Interviewer: What is the target, and where does the binder sit?

Designer: It is a flavin reductase family protein from an Actinomycetota bacterium. The site is a largely hydrophobic face of beta strands, edged by loops.

Interviewer: The target sequence is: MFATGVTVITTLAGDQAHGMTANAFMSVSLRPPLILISVDRRARMNALLREGARYGVSVLEASQARLSDRFAGRETADAPEPEFEIVHDTPLVGGALAHLVARVVRCYWGGDHSLFLGQVEYVRYGEGAPLLFHGGRYEQIGQGGSDATSD

The starting design, a 71-residue minibinder, is: MLKFKSKEELLRFAREEAIEYSGSTGRVELLEEIKFPDSDNISYLLFFTADNGNLYAVAISGNTVRVKRVN

In silico complex, binder last:
């Protein structure tokens, strides 16, 4: 059982940003810069991503556990309203530790998930510590953890 | 630099990486093999399924091997 970073995948659905948390994100190549994401075939995101589609990847910062819950469908009544930055016509979660914009170059069947290979077109790194998810709760590197169910 | 003399050698290497990563799964089946040119090298991406439904991606680039469960 390993701690994993929390990412939010975003794209436009019409005029609206649509996002979902994902915990499967993988760098595949540096030149060309390729990444792999995995999306449940039943998720709305699966219908939005096709070859040529742009999507954002936001690596959440340690203070963003409640945003993570919102994008995972675990939001509470007082969950913060997400703010989005638009880069290359693609929404990105504001305040995140890192941002990427990628374009889908290939889709693969993975059983109950679709696998999307994307070519990275934009990268920005911010300051801070990553939001980590381990054993059903959120943790921070080198600190006593925030509980995913509190705060 | 990782080099493979045959497709069979590549697949054997990647399969063992997926099995080692899984910890307890003794068998995986290849779903997909993708290779793409890199400036000085060939890079590979392979997908394996295990009997329990887990899906693993093995990415090989230069001397770097990354393995991750993707579902």
């Amino acid at each position: 059982m390993f701690a994993t970073g929390v990412t939010v995948i975003t794209t436009l659905a019409g005029d609206q940003a649509h996002g979902m948390t994902a915990n499967a994100f993988m760098s595949v190549s540096l030149r060309p810069p390729l990444i792999l994401i995995s999306v449940d075939r039943r998720a709305r995101m699966n219908a939005l991503l096709r070859e040529g589609a742009r999507y954002g990847v936001s690596v959440l910062e340690a203070s963003q556990a409640r945003l993570s819950d919102r994008f995972a469908g675990r939001e509470t009544a007082d969950a913060p309203e997400p703010e989005f930055e638009i880069v290359h016509d693609t929404p990105l979660v504001g305040g995140a530790l890192a941002h990427l914009v990628a374009r889908v170059v290939r889709c693969y069947w993975g059983g109950d998930h679709s696998l999307f290979l994307g070519q990275v077109e934009y990268v920005r790194y911010g300051e801070g510590a990553p939001l980590l998810f381990h054993g059903g709760r959120y943790e921070q590197i080198g600190q006593g953890g925030s509980d995913a169910t509190s705060d | 630099m990782l080099k493979f003399k045959s497709k069979e050698e590549l697949l054997r290497f990647a399969r063992e990486e997926a099995i080692e990563y899984s910890g307890s799964t003794g068998r995986v089946e290849l779903l997909e093999e993708i290779k793409f040119p890199d400036s000085d090298n060939i890079s590979y991406l392979l997908f394996f399924t295990a009997d329990n439904g887990n899906l693993y991606a093995v990415a090989i680039s230069g001397n770097t091997v990354r393995v991750k469960r993707v579902n």

What kind of evidence do we have?

Designer: All structures and binding outcomes here are computed predictions, and none comes from an assay. Each trial modifies the running best and is compared with it.

Interviewer: The first trial is K68F. Binder Lys68, on strand 4, lies against target Ala24 and Met26. What happens?

Designer: Predicted affinity falls sharply, and the variant has no reliable pose. Perhaps a rigid ring cannot fit where lysine's slender, flexible chain lies.

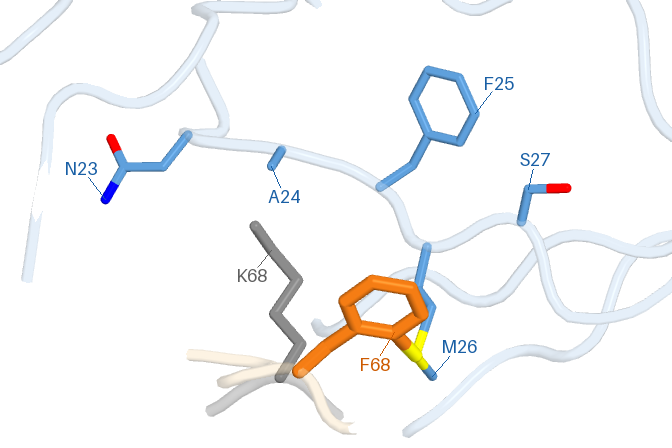
K68F near target Ala24 and Met26, with the old side chain gray, the new one orange and target residues blue. Dashes in these pictures mark polar contacts in a single prediction; the text follows the consensus of the predictions, so the two can differ.

Interviewer: Next come D38W, S39E, L45I and K68Y. Binder Asp38 and Ser39 graze target Arg31, Leu45 on strand 2 meets target Val28 and Leu36, and Lys68 sits as before.

Designer: The set is far inferior by the score, with no dependable placement. It again puts a ring at position 68, but any of the four could be responsible.

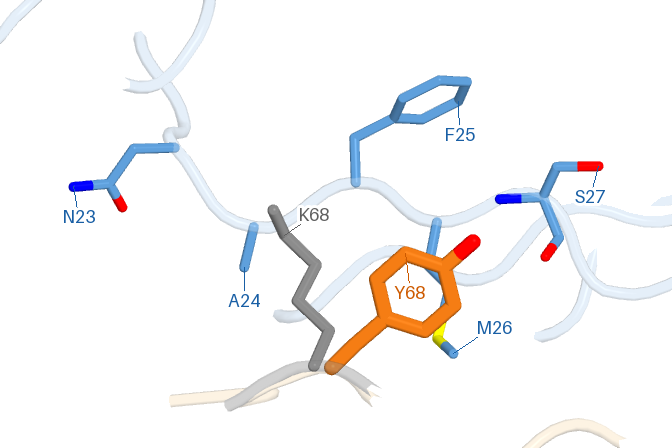
K68Y, laid onto the earlier pose, beside target Ala24, Phe25 and Met26.

Interviewer: What about L45W, S61F, V67W and N71K? Besides Leu45's contacts, binder Ser61 brushes target Val28, Val67 has no steady partner, and Asn71 rests on target His113.

Designer: They are predicted to weaken binding greatly, and no clear pose emerges. Three new aromatic side chains may be too bulky for closely apposed strands.

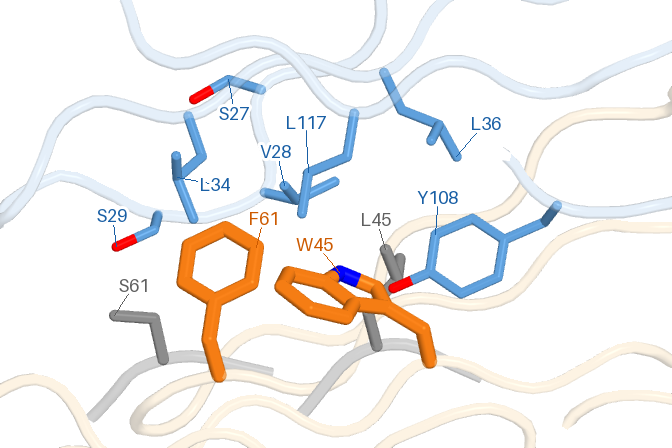
L45W and S61F with target Val28, Ser29 and Leu36.

Interviewer: And L45M alone, replacing the leucine against target Val28 and Leu36?

Designer: Predicted affinity falls, and the pose is uncertain. Methionine is also hydrophobic, so leucine's branched shape probably matters here.

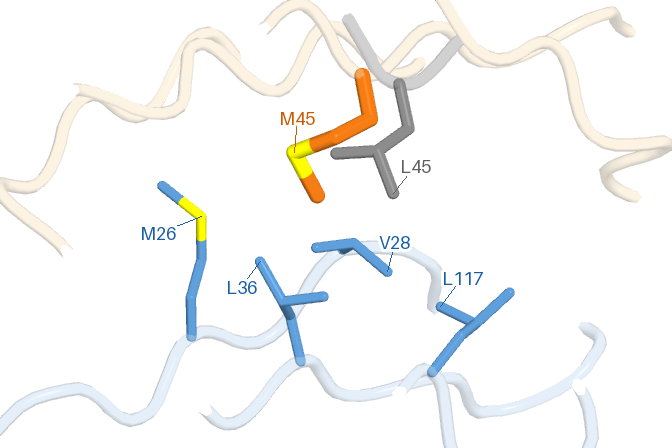
L45M with target Val28 and Leu36.

Interviewer: Now I34N, S43A, F47L and A57S. Binder Ile34 contacts target Tyr108, and Phe47 on strand 2 spans target Leu36, Tyr108 and Leu115. Ser43 skims target Ser29, and Ala57 skims target Met26 and Leu36.

Designer: This is predicted to be very damaging, leaving no convincing pose. Reduced hydrophobic cover over target Tyr108 is one possible cause.

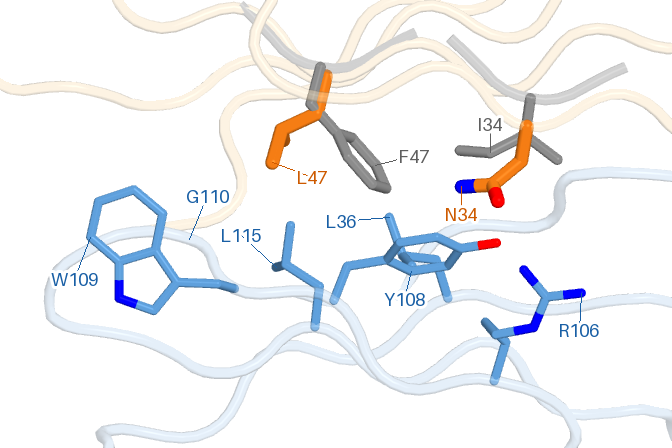
F47L and I34N, laid onto the earlier pose, near target Leu36, Tyr108 and Leu115.

Interviewer: What does D38E do? Binder Asp38, on strand 1, only just reaches target Arg31.

Designer: Predicted affinity rises sharply, making this the running best. Glu38 has no steady contact, but the pose shifts. Binder Leu31 now meets target Tyr108, while binder Glu32 trades packing on that ring for a hydrogen bond to it and a salt bridge with target Arg106. Binder Ile34 leaves target Tyr108, and Phe36 leaves target Leu34. The benefit appears indirect.

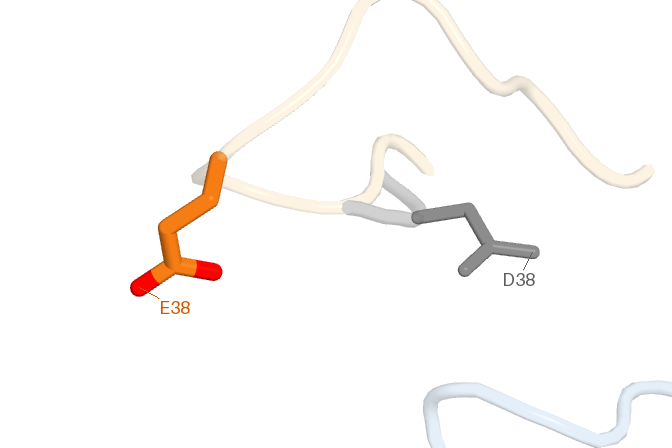
D38E, with the old binder laid onto the new pose and no target residue near enough to draw.

Interviewer: With Glu38 kept, take L31I, F36L, K68N and V70I. Binder Leu31 touches target Tyr108, Phe36 target Arg31 and Pro32, and Lys68 target Ala24 and Met26. Val70 contacts target Leu115 and Ser38, hydrogen-bonding to the serine through its backbone.

Designer: By the score, it is far inferior. In a shifted pose, Ile31 meets target Trp109, binder Leu36 meets target Val28, Asn68 retains only target Met26, and Ile70 adds target Leu36. Binder Glu32 loses both polar links, which may contribute.

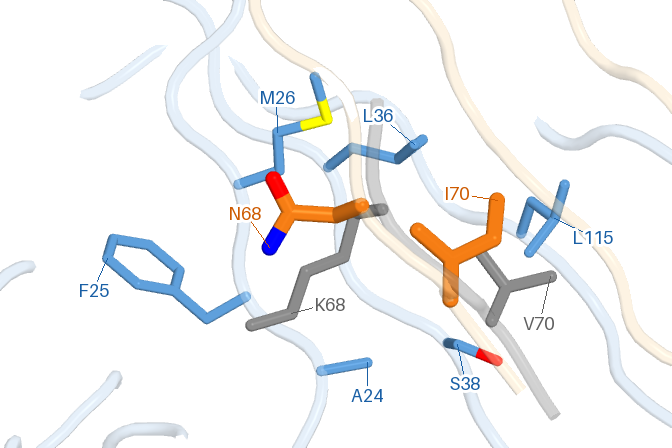
V70I and K68N with target Met26, Leu36, Ser38 and Leu115.

Interviewer: How about V67T? Binder Val67, on strand 4, has only glancing contact with target Met26.

Designer: Predicted affinity falls steeply. Thr67 touches just as lightly, but the binder slides back toward its starting contacts, and its Glu32 loses the salt bridge and hydrogen bond. The local contacts don't explain that shift.

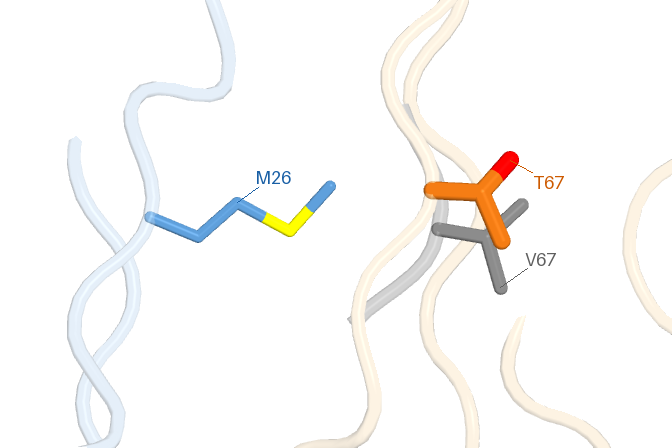
V67T beside target Met26.

Interviewer: Next are E32I, I34K, F36I and K68R. Binder Glu32 links to target Arg106 and Tyr108, Ile34 lies on target Pro32 and Leu34, Phe36 on target Arg31 and Pro32, and Lys68 on target Ala24 and Met26.

Designer: They are predicted to weaken binding severely, with no trustworthy pose. Removing polar links while placing charge against hydrophobic residues could be the trouble.

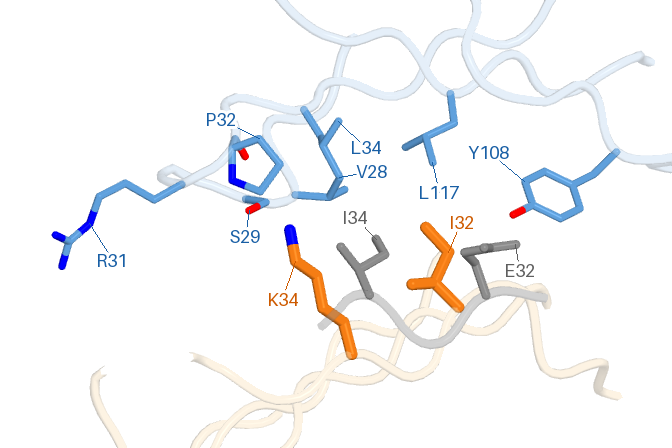
E32I and I34K with target Pro32, Leu34 and Tyr108.

Interviewer: And R66E, where binder Arg66 on strand 4 leans on target Ser27?

Designer: The charge reversal is predicted to be highly damaging, and the binder's placement becomes unclear. Arginine's reach or positive charge may matter, though that contact cannot tell us which.

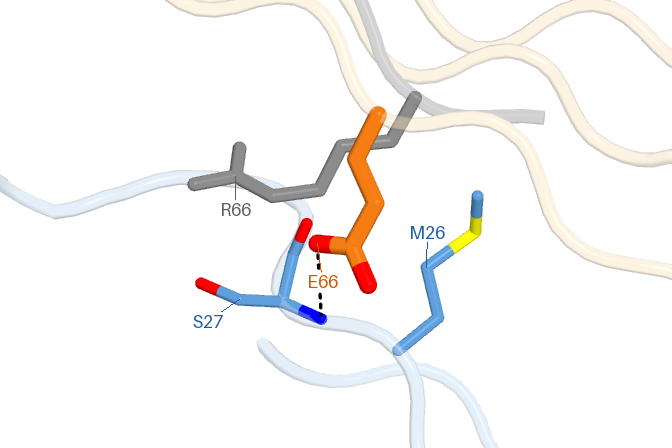
R66E beside target Met26 and Ser27.

Interviewer: Consider S39G, L55V, S61D and V67T. Binder Ser39, in a loop, has no steady partner. On strand 3, Leu55 grazes target Gly110 through Asp112, and Ser61 grazes target Val28 through Leu30. Val67 brushes target Met26.

Designer: This variant is superior by the score, and all four substitutions enter the running best. Val55 settles on target Gly110, while Asp61 contacts target Ser29 and hydrogen-bonds to the backbone of target Leu30. Gly39 and Thr67 gain no contacts. Binder Leu31 moves to target Trp109, and binder Glu32 and Ile34 rest on target Tyr108, with Glu32's polar links gone.

A carboxylate suits a backbone amide, and a shorter side chain may fit closer against glycine, but neither is tested alone. Notice that V67T, predicted to be damaging by itself, is accommodated in this company.

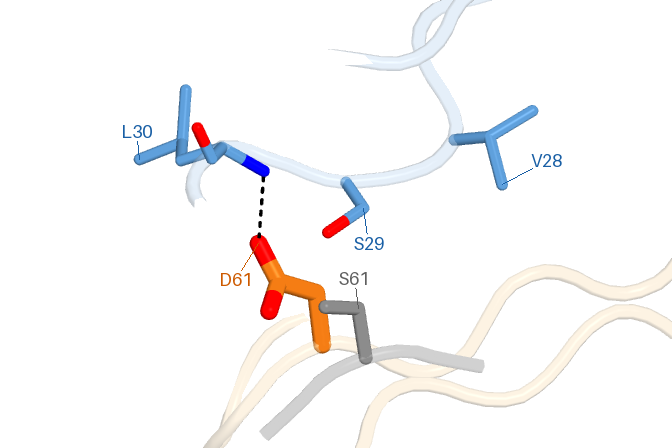
S61D with target Val28, Ser29 and Leu30.

Interviewer: From there, what of N41D, R66K, R69K and V70I? Binder Asn41 hydrogen-bonds to target Arg31's backbone, Arg66 touches target Ser27, Arg69 skims target Ala24, and Val70 engages target Ser38 and Leu115.

Designer: Predicted affinity falls a long way. Yet Asp41 forms a salt bridge with target Arg31, Lys66 hydrogen-bonds to target Ser27's backbone, and Ile70 adds target Ala24 and Leu36. Lys69 has no steady contact. Binder Phe36 loses target Pro32 and Lys68 loses target Ala24, but the contacts don't readily explain so large a drop.

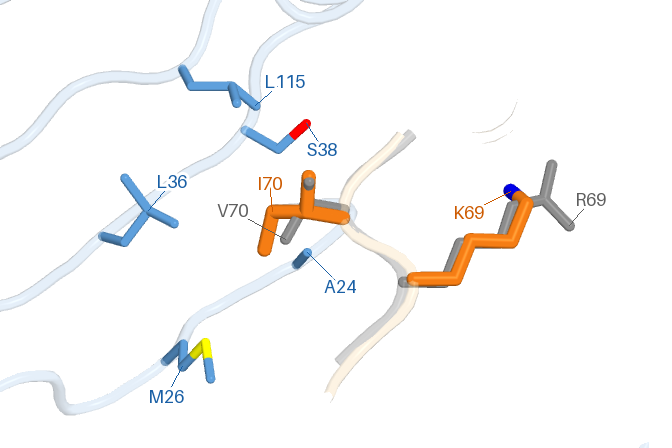
V70I and R69K with target Ala24, Leu36, Ser38 and Leu115.

Interviewer: What about F36I alone? Binder Phe36, on strand 1, now covers target Pro32, Leu34 and Leu117.

Designer: It is predicted to be tolerated, scoring about the same, so the running best keeps phenylalanine. Ile36 holds target Pro32 and Leu34, while binder Ser43 loses its hydrogen bond to target Ser29. A ring seems unnecessary here.

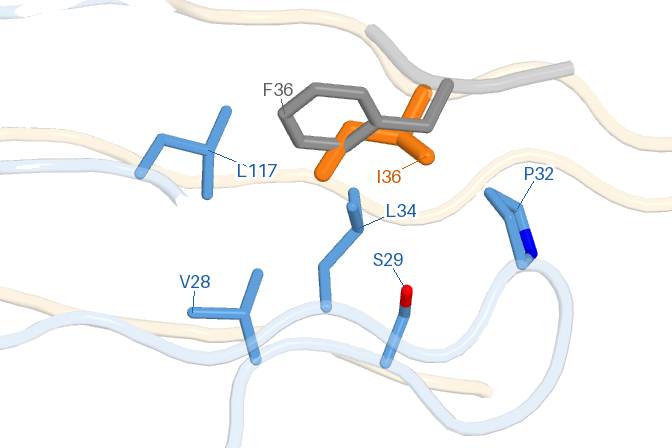
F36I with target Pro32, Leu34 and Leu117.

Interviewer: Then F36Y, F47M, A57S and D61H? Binder Phe36 sits as before, Phe47 on target Leu36, Tyr108 and Leu115, Ala57 on target Met26, and Asp61 at target Ser29 and Leu30.

Designer: The result is far inferior by the score and lacks a reliable pose. Hydroxyls entering hydrophobic contacts, or loss of the aspartate's hydrogen bond, might account for it.

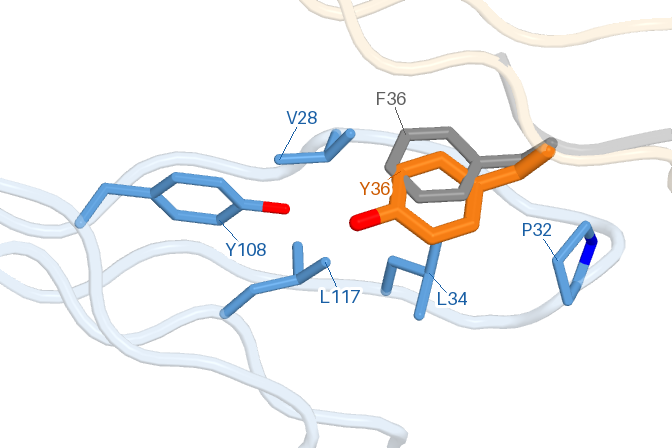
F36Y, laid onto the earlier pose, near target Pro32, Leu34 and Leu117.

Interviewer: How do L45M, F47H, V55I and D61S fare? Binder Leu45 meets target Val28 and Val55 meets target Gly110, with Phe47 and Asp61 as just described.

Designer: They are predicted to weaken binding greatly, and the pose is unresolved. L45M already lowers predicted affinity in the starting design, and a polar histidine probably suits the target's leucines poorly.

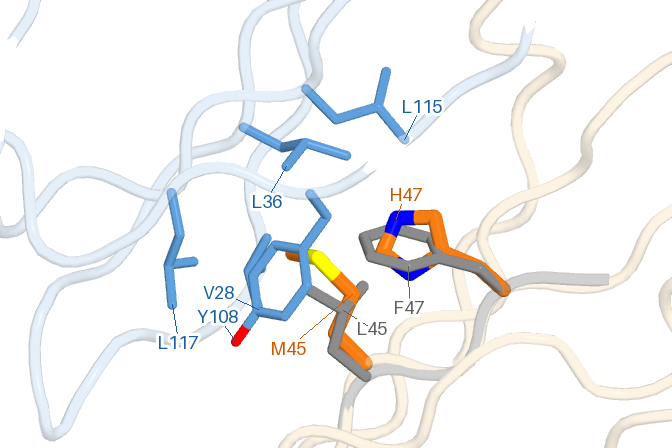
F47H and L45M, laid onto the earlier pose, near target Val28, Leu36, Tyr108 and Leu115.

Interviewer: Take F36L, N41D, F47Y and R69A. Both binder phenylalanines cover their hydrophobic patches, Asn41 bonds to target Arg31's backbone, and Arg69 grazes target Ala24.

Designer: Predicted affinity falls heavily, with no credible placement. Burying tyrosine's hydroxyl could be costly, although the substitutions cannot be separated.

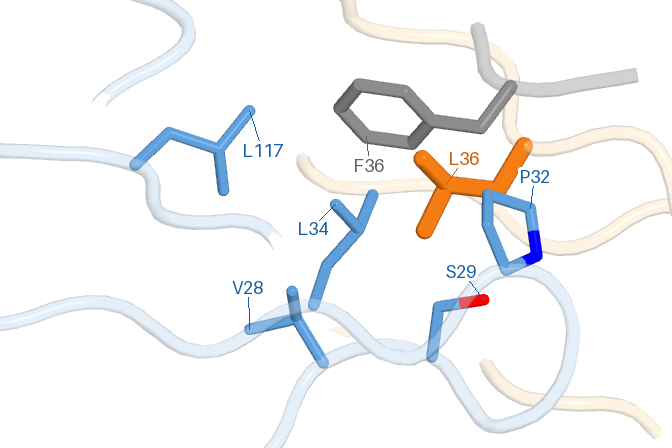
F36L with target Pro32, Leu34 and Leu117.

Interviewer: And S43L, F47Y, D61Y and K68H? Binder Ser43 and Asp61 hydrogen-bond to target Ser29 and Leu30 respectively, Phe47 covers its usual patch, and Lys68 runs along target Ala24, Phe25 and Met26.

Designer: The combination is predicted to be severely damaging, and no pose stands out. It replaces two hydrogen-bonding side chains with bulkier ones, a plausible cause among several.

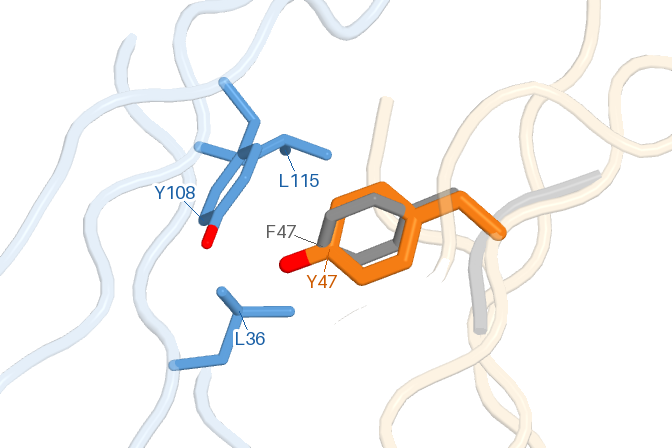
F47Y, laid onto the earlier pose, near target Leu36, Tyr108 and Leu115.

Interviewer: What happens with F47I alone, replacing the ring on target Leu36, Tyr108 and Leu115?

Designer: Predicted affinity is about unchanged, and the running best stays. Ile47 keeps target Tyr108 and Leu115, while binder Leu45 picks up target Leu36, perhaps compensating for the smaller side chain.

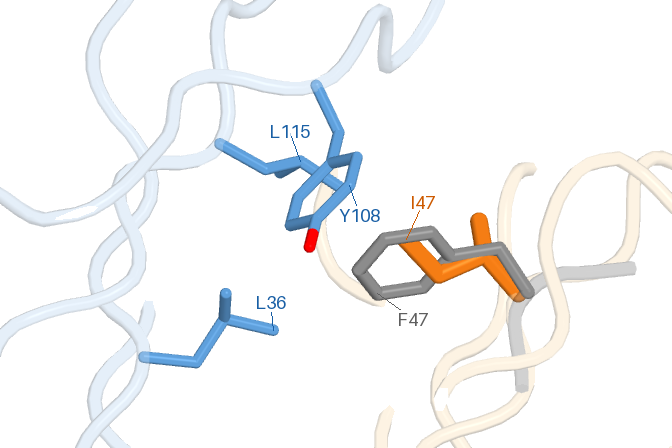
F47I with target Leu36, Tyr108 and Leu115.

Interviewer: Which design is best overall?

Designer: The one carrying D38E, S39G, L55V, S61D and V67T. It is far superior to the start by the score, and its interface is predicted with confidence. Its sequence is: MLKFKSKEELLRFAREEAIEYSGSTGRVELLEEIKFPEGDNISYLLFFTADNGNVYAVAIDGNTVRTKRVN

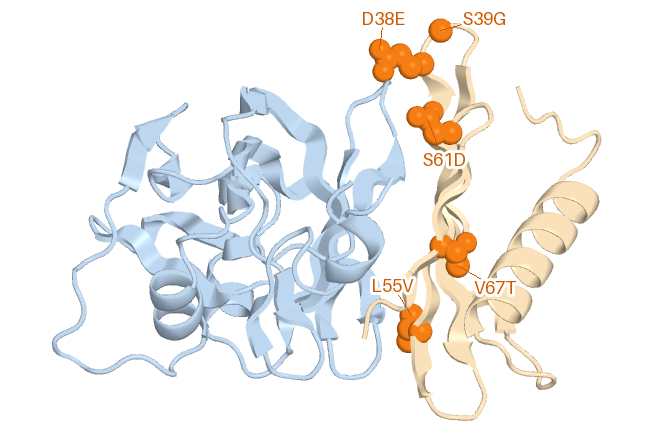
The whole final complex, with the target pale blue, the binder pale orange and side chains that differ from the start as orange spheres.

Interviewer: So what does this target want from a binder?

Designer: The predictions favor a closely fitted hydrophobic center: binder Leu45 and Ala59 on target Val28, Ala57 on target Met26, and Val55 on target Gly110. Binder position 36 covers target Pro32 and Leu34, and position 47 covers target Tyr108 and Leu115. Each accepts phenylalanine or, changed singly, isoleucine. Binder Leu31, Glu32 and Ile34 extend the packing over target Tyr108 and Trp109.

Around that center, they favor short polar side chains, with binder Asn41, Ser43 and Asp61 hydrogen-bonding along target Ser29 through Arg31. Glutamate is preferred to aspartate at binder position 38, and in the final model it rests on target Arg31 and Pro32. Long, positive Arg66 and Lys68 on the binder follow target Ala24 through Ser27, and binder Val70 supplies a backbone hydrogen bond to target Ser38.

The single substitutions argue against phenylalanine at binder position 68, glutamate at 66, methionine at 45, and threonine at 67 without its companions. Less certainly, the combined ones argue against extra bulk or polar groups in the hydrophobic center.